# A nanobody against the Chb operon repressor

The starting design was a 119-residue nanobody set against a largely helical surface of the Chb operon repressor from Lachnospiraceae. All structures and outcomes described here came from model predictions, and none was measured. Residues are numbered sequentially along each chain, not by an antibody scheme.

Target sequence: MKRIKHVREHLVQDMEHRTNLKELALEHNLSLTQLKDGFRQIYGESPYAYLRSYKMHRAAQLLRQSDKKISEIALEMGYQNPSKFSEAFHAVIGCRPSAYRKEKK

Starting design: QVQLVESGGGLVQAGGSLRLSCTASGRTSGLDSMAWFRQAPGKEREFLATVVLALDITYYMDSVKGRFTISRDKGKNTVYLQMDSLKPEDTAVYYCTANELRRGLTSYWGQGTQVTVSS

In silico complex, binder last:
Amino acid sequence: MKRIKHVREHLVQDMEHRTNLKELALEHNLSLTQLKDGFRQIYGESPYAYLRSYKMHRAAQLLRQSDKKISEIALEMGYQNPSKFSEAFHAVIGCRPSAYRKEKK
Amino acid sequence: QVQLVESGGGLVQAGGSLRLSCTASGRTSGLDSMAWFRQAPGKEREFLATVVLALDITYYMDSVKGRFTISRDKGKNTVYLQMDSLKPEDTAVYYCTANELRRGLTSYWGQGTQVTVSS
């Protein structure tokens, strides 16, 4: 349990670069299977699905707090394709990035 | 495929409260979010609020922030929309949605439930 919580902390530290789950598991003395199973047991999702949700949460904060282009935010979240970013954002946040930005106060 | 069943709509006086429910069934394990939209006659659908299922966090549009609360029951795949301080302008059909990302975005919609706020 403590090991999986530490894995989660490492997983979300670098959103711009591709995460290697095998290397992450080794760093925490886990097999890849142990990491995936433990993460799903504790967080209810696979590590990659969890990271996707976390990235979109961070993207939503950036949309509200800055005037950065949506394409720039996508790159910061590790998405080279802005259309794929927009689909992921909608899946997680419930609306398109442009619609979410229009409602900032 | 995911099926959504909404309940809790009805007629209420201005200033009153209603609680909407939406239960997801089917292949729900891949869902990323569940959300509420509404559509008044002659208007476009309006996004209201969402819950991010993996993080258990919520988002609200400014039009409803402070008056509406989205929540969920993890054990029942159910989300709620608690609507307080209702205004006649909140009169609309309210839709539950669920979203997932596989090869692309898939959105599931309930049939909607009518909320009518009388002055």
């Amino acid at each position: 349990m403590k090991r999986i919580k530490h894995v989660r902390e490492h997983l979300v530290q670098d959103m711009e670069h591709r995460t290697n789950l095998k290397e992450l598991a080794l760093e925490h003395n886990l097999s890849l299977t142990q990491l995936k199973d433990g993460f799903r047991q504790i967080y209810g999702e696979s590590p990659y699905a969890y990271l996707r949700s976390y990235k979109m949460h961070r993207a939503a904060q950036l949309l509200r707090q800055s005037d950065k282009k949506i394409s720039e935010i996508a790159l910061e979240m590790g998405y080279q394709n802005p259309s794929k970013f927009s689909e992921a954002f909608h899946a997680v946040i419930g609306c398109r990035p442009s619609a979410y930005r229009k409602e900032k106060k | 495929q995911v099926q959504l069943v909404e309940s809790g709509g009805g007629l209420v006086q201005a200033g009153g409260s209603l609680r909407l429910s939406c239960t997801a069934s089917g292949r729900t394990s891949g869902l990323d979010s569940m959300a509420w939209f509404r559509q008044a006659p002659g208007k476009e659908r309006e996004f209201l609020a969402t819950v991010v299922l993996a993080l258990d966090i919520t988002y609200y549009m400014d039009s409803v922030k402070g008056r509406f609360t989205i929540s969920r029951d993890k054990g029942k795949n159910t989300v709620y929309l608690q609507m307080d301080s209702l205004k006649p302008e909140d009169t609309a059909v309210y839709y539950c949605t669920a979203n997932e990302l596989r090869r692309g975005l898939t959105s599931y919609w309930g049939q909607g439930t009518q909320v009518t706020v009388s002055s």

In CDR1, Asp32 formed a salt bridge with the target's Arg52, and Ser33 hydrogen-bonded to the backbone of target Ala91. CDR2 stretched from Ala54, beside target Glu45, to Tyr59, which hydrogen-bonded to target His57. In CDR3, Leu101 and Leu105 lay against the target helix carrying Glu87 and Ala91, while framework Phe47 covered target Gly94 and Cys95. Each mutant was made from the working design, the best so far, and compared with it.

## 1. A54H, N99T and G104N

With A54H, N99T and G104N, the binder was predicted to bind far less readily. Ala54 had rested on target Glu45, Asn99 had met target Ala91, and Gly104 had only grazed target Glu87. The mutant had no reliable placement on the target, so the responsible change could not be identified.

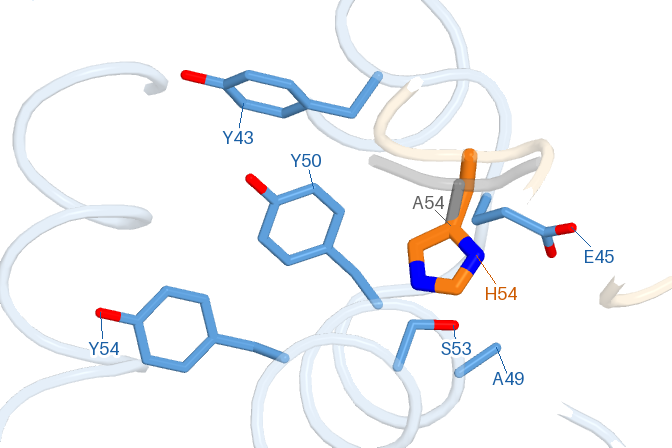
A54H laid onto the earlier pose near target Glu45, Tyr50 and Ser53, with the old side chain gray, the new one orange and target residues blue. Only one of the repeated predictions is pictured each time, with dashes for its possible hydrogen bonds; some don't hold up in repeat predictions, and the text doesn't count them.

## 2. A54S

By the model's reckoning, the A54S mutant was a weaker binder than the working design. The added hydroxyl hydrogen-bonded to target Glu45 and Ser53, and Tyr59 gained packing against target His57. However, Asp32 lost its contact with target Val92, and Leu55 its contact with target His57. The new bonds may not have repaid that lost packing and the cost of stripping water from a hydroxyl.

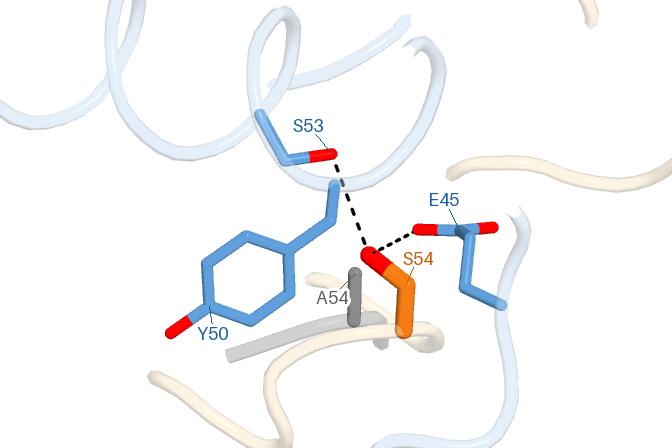
A54S with target Glu45, Tyr50 and Ser53.

## 3. L55I, Y59G and N99K

L55I, Y59G and N99K sent predicted binding sharply down, leaving no dependable pose. Leu55 had nestled against target Tyr50, Ser53 and His57, while Tyr59 had covered target Ala60, Ile93 and Tyr100. Glycine removed that cover, a plausible cost, though the altered branching at 55 or the new charge at 99 could also have mattered.

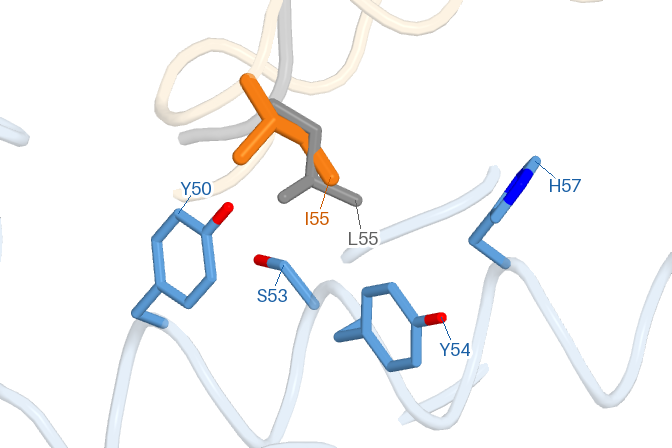
L55I laid onto the earlier pose near target Tyr50, Ser53, Tyr54 and His57.

## 4. S33K

S33K was expected to come out far behind the working design. Ser33 had fitted against target Val92 while bonding to the backbone of target Ala91. No convincing complex emerged with lysine, suggesting that this close approach could not accommodate a long, charged side chain.

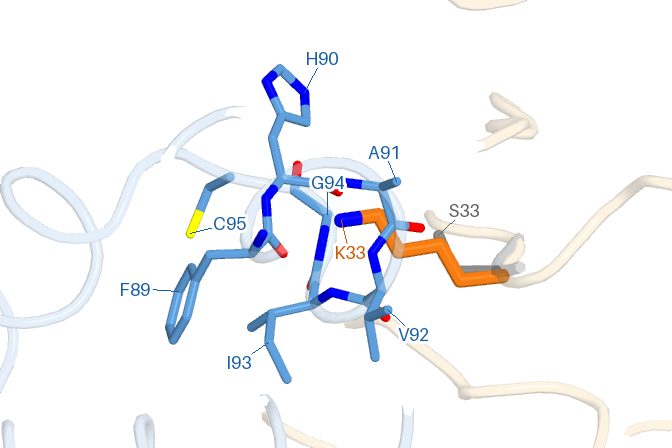
S33K laid onto the earlier pose near target Ala91, Val92 and Ile93.

## 5. V52A, G104S and L105R

V52A, G104S and L105R rendered the modelled binder much less sticky, with its position unresolved. Alanine shortened a side chain that had touched target Val92, and serine restricted the flexible backbone at 104. Arginine replaced a leucine lying on target Glu87, His90 and Ala91. Lost nonpolar contact was a possible cause.

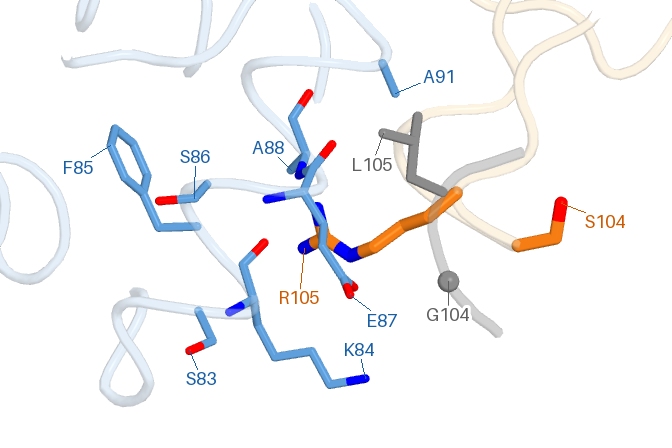
L105R and G104S laid onto the earlier pose near target Glu87, Ala88 and Ala91.

## 6. V52I, A54Y and N99Q

V52I, A54Y and N99Q appeared to impair predicted binding severely. All three enlarged side chains already touching the target, at Val92, Glu45 and Ala91 respectively. Crowding was a reasonable inference, but there was no trustworthy pose in which to check it.

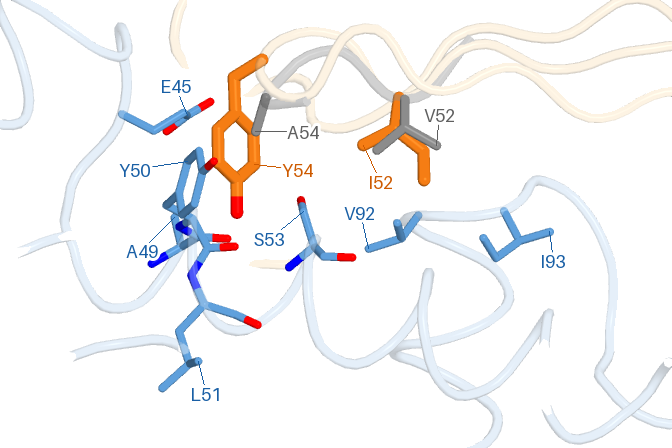
A54Y and V52I laid onto the earlier pose near target Glu45, Tyr50 and Val92.

## 7. S33R, L55I and S107T

Carrying S33R, L55I and S107T, the binder was predicted to engage far less readily and had no clear pose. Ser107 had merely brushed target His90, whereas Leu55 had been well packed. Arginine at 33 repeated the long, positive chemistry of S33K beside target Ala91, making it the leading suspect.

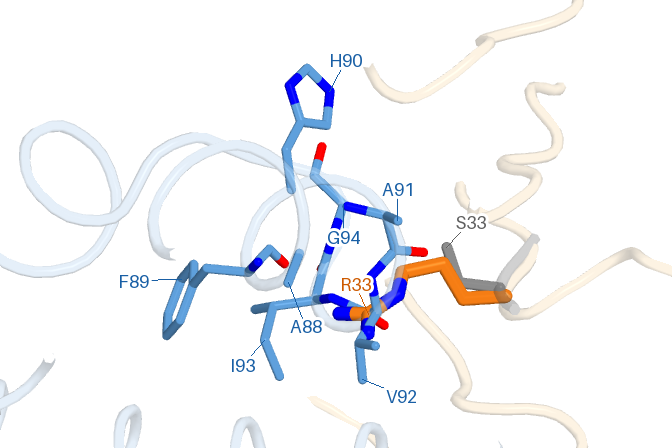
S33R laid onto the earlier pose near target Ala91, Val92 and Ile93.

## 8. D32I, A54S and Y59I

The model judged the mutant with D32I, A54S and Y59I a stronger binder, and it became the working design. Ile32 gave up the salt bridge to target Arg52 but kept contact with target Ala91 and Val92, whose nonpolar side chains suit isoleucine. Ile59 lost the hydrogen bond to target His57 and the contact with Ala60, while staying on target Ile93 and Tyr100. Ser54 again bonded to target Glu45 and Ser53.

Elsewhere, Met61 reached target Tyr100 and Leu101 reached target Ala91, although Leu55 left target His57. Since A54S alone had fared worse, the gain presumably depended on one or both isoleucines.

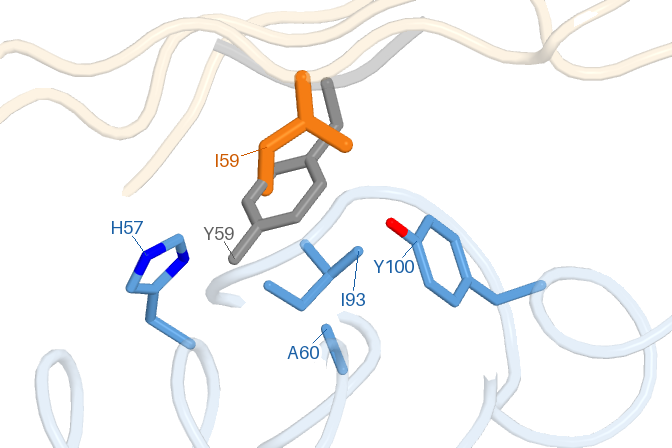
Y59I with target His57, Ala60, Ile93 and Tyr100.

## 9. I57R

I57R lowered computed binding steeply, and the mutant could not be placed with confidence. The binder's Ile57 had leaned on the target's His57. Arginine's length and charge may have been hard to accommodate beside that ring.

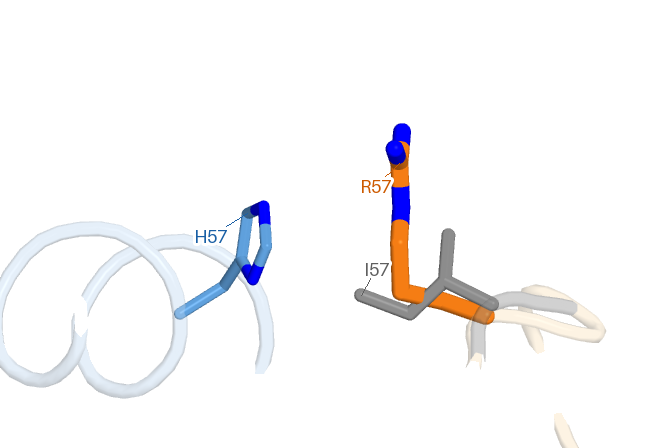
I57R laid onto the earlier pose beside target His57.

## 10. S54A, I57T and I59Y

S54A, I57T and I59Y were forecast to fall far behind the working design, with no settled pose. Two changes restored starting residues, removing the Ser54 bonds to target Glu45 and Ser53 and returning a bulky ring to target Ile93 and Tyr100. Threonine put a smaller, polar group beside target His57. Their separate effects remained unknown.

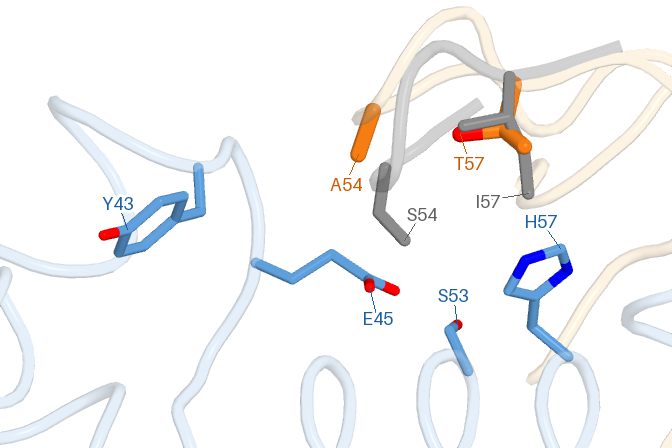
S54A and I57T laid onto the earlier pose near target Glu45, Ser53 and His57.

## 11. V52T, L101M and S107T

V52T, L101M and S107T left the modelled binder about as sticky as before and were not kept. Thr52 retained contact with target Val92 and added hydrogen bonds to its backbone and to target His57. Met101 held target Arg52, Glu87 and Ala91 but lost Ala88, and Thr107 remained marginal. Ile59 gained contact with target His57, while Ser54 lost its bond to target Ser53. Gains and losses may have cancelled.

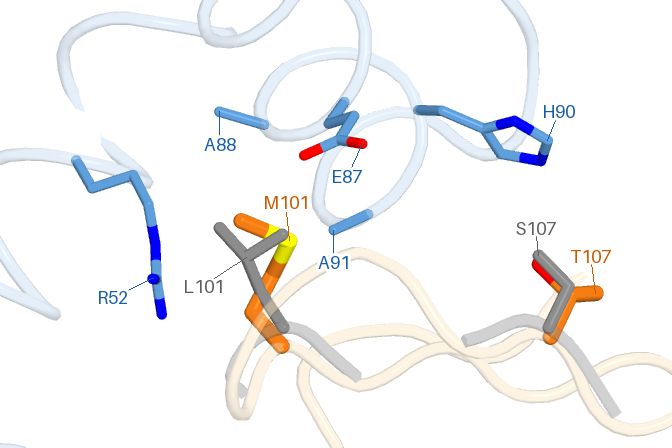
L101M and S107T with target Arg52, Glu87, Ala88, His90 and Ala91.

## 12. S33D, L101W and G104K

S33D, L101W and G104K appeared to weaken predicted binding greatly, and no credible complex was obtained. Aspartate placed a negative charge where serine had bonded to the target's Ala91 backbone. Tryptophan added considerable bulk where leucine had fitted among target Arg52, Glu87, Ala88 and Ala91. Either could have outweighed any attraction between Lys104 and target Glu87.

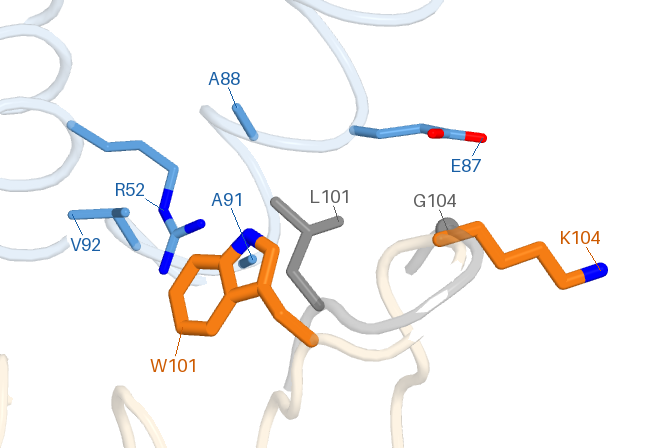
L101W and G104K laid onto the earlier pose near target Arg52, Glu87 and Ala91.

## 13. S33N

With S33N, the binder was predicted to bind more readily, and the change was carried forward. Asn33 stayed against target Val92 but lacked serine's bond to the Ala91 backbone. Meanwhile, Phe47 reached target Ile93, Thr50 bonded to that residue's backbone, and Leu55 regained target His57. Ser54 lost its bond to target Ser53, and Ile59 its packing on target Ile93. The compact, neutral amide seemed to help by reseating its neighbours.

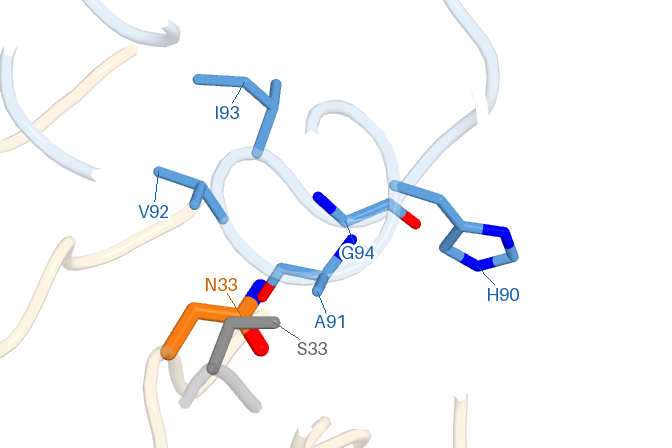
S33N with target Ala91, Val92 and Ile93.

## 14. L105V

In the model's estimate, L105V bound about as well as the working design, which stayed unchanged. The shorter valine kept target Glu87 and Ala91 but no longer reached His90. Asn99 gained a bond to the target's Ala91 backbone and Ile59 regained target Ile93, but Phe47 and Thr50 lost their new interactions with that residue. Asn33 also left target Val92, and Asp62 approached the like-charged target Glu103. The interface apparently rearranged without net benefit.

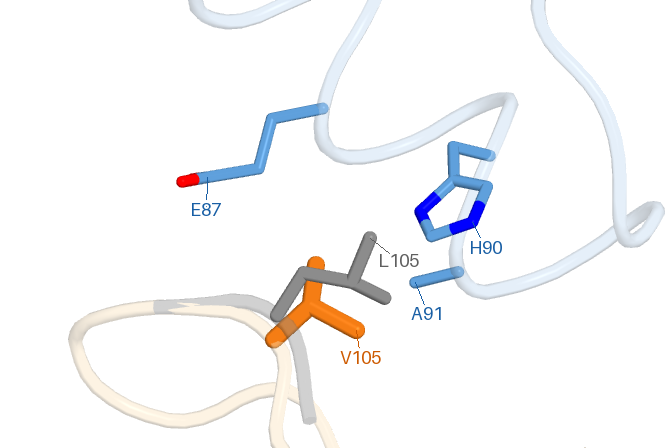
L105V with target Glu87, His90 and Ala91.

## 15. I57T, L101F and S107T

I57T, L101F and S107T raised predicted binding, and all three entered the working design. Thr57 kept its packing on target His57 and added a hydrogen bond to it. Phe101 preserved leucine's contacts with target Arg52, Glu87, Ala88 and Ala91, and its backbone bonded to Arg52. Thr107 made no lasting contact.

Asn33 exchanged packing on target Val92 for bonds to the backbone of Ala91 and Val92, and Ser54 reached target Tyr43. Packing by Asn99 on target Ala91 and by Leu105 on target Glu87 was lost. Positions 57 and 101 were the likelier contributors, though neither change was isolated, and I57T had fared poorly with different partners in mutant 10.

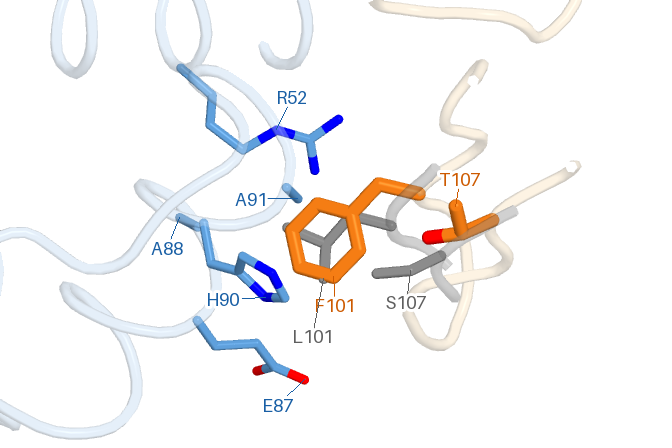
L101F and S107T with target Arg52, Glu87, Ala88, His90 and Ala91.

## 16. S54G, I59R and L105D

S54G, I59R and L105D were expected to finish far behind the working design, and the pose became uncertain. Glycine removed the hydroxyl bonded to target Glu45. Arginine replaced Ile59 against target His57, Ile93 and Tyr100, and aspartate replaced Leu105 on target His90 and Ala91, near the acidic Glu87. Introducing charges into both packed sites was probably costly.

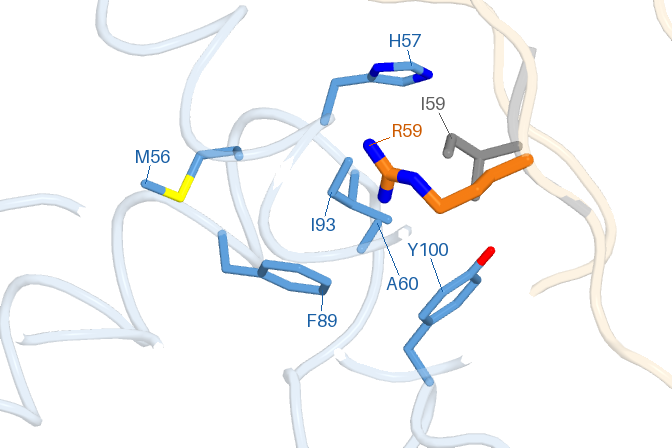
I59R laid onto the earlier pose near target His57, Ile93 and Tyr100.

## What the predictions favored

Mutant 15 was the best design overall, with a confidently modelled interface and far stronger predicted binding than the start. It carried D32I, S33N, A54S, I57T, Y59I, L101F and S107T.

Final design: QVQLVESGGGLVQAGGSLRLSCTASGRTSGLINMAWFRQAPGKEREFLATVVLSLDTTIYMDSVKGRFTISRDKGKNTVYLQMDSLKPEDTAVYYCTANEFRRGLTTYWGQGTQVTVSS

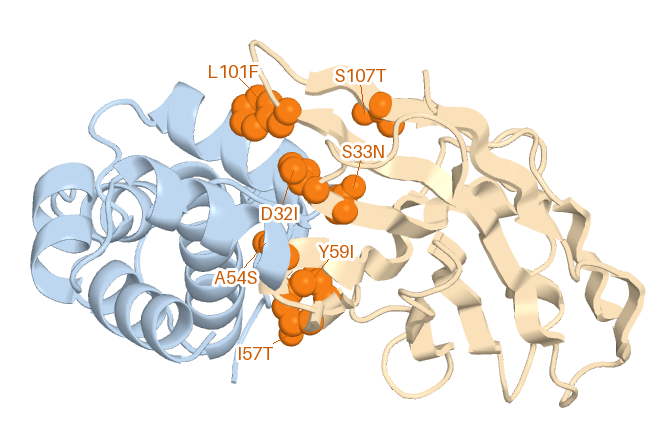
The whole final complex, with the target pale blue, the binder pale orange and side chains that differ from the start as orange spheres.

The predictions favored nonpolar cover over the target's Ala91 to Ile93 stretch and Tyr100, supplied by the binder's Ile32, Phe47, Val52, Ile59 and Leu105. Leu55 lay along target Tyr50 to His57, and Phe101 sat between target Arg52 and the Glu87 helix. Compact, neutral polar residues complemented this packing: Asn33 against the target backbone, Thr57 at target His57 and Ser54 at target Glu45, the last favored only alongside other changes. Framework Asp62 added a salt bridge to target Arg64.

The clearest choices to avoid were lysine at binder position 33 and arginine at 57, each strongly disfavored alone. Charges at 59 or 105 and large rings at 54 were also suspect, although they appeared only in combinations. Extra hydrogen bonds did not guarantee better predicted binding, and had to be weighed against the packing around them.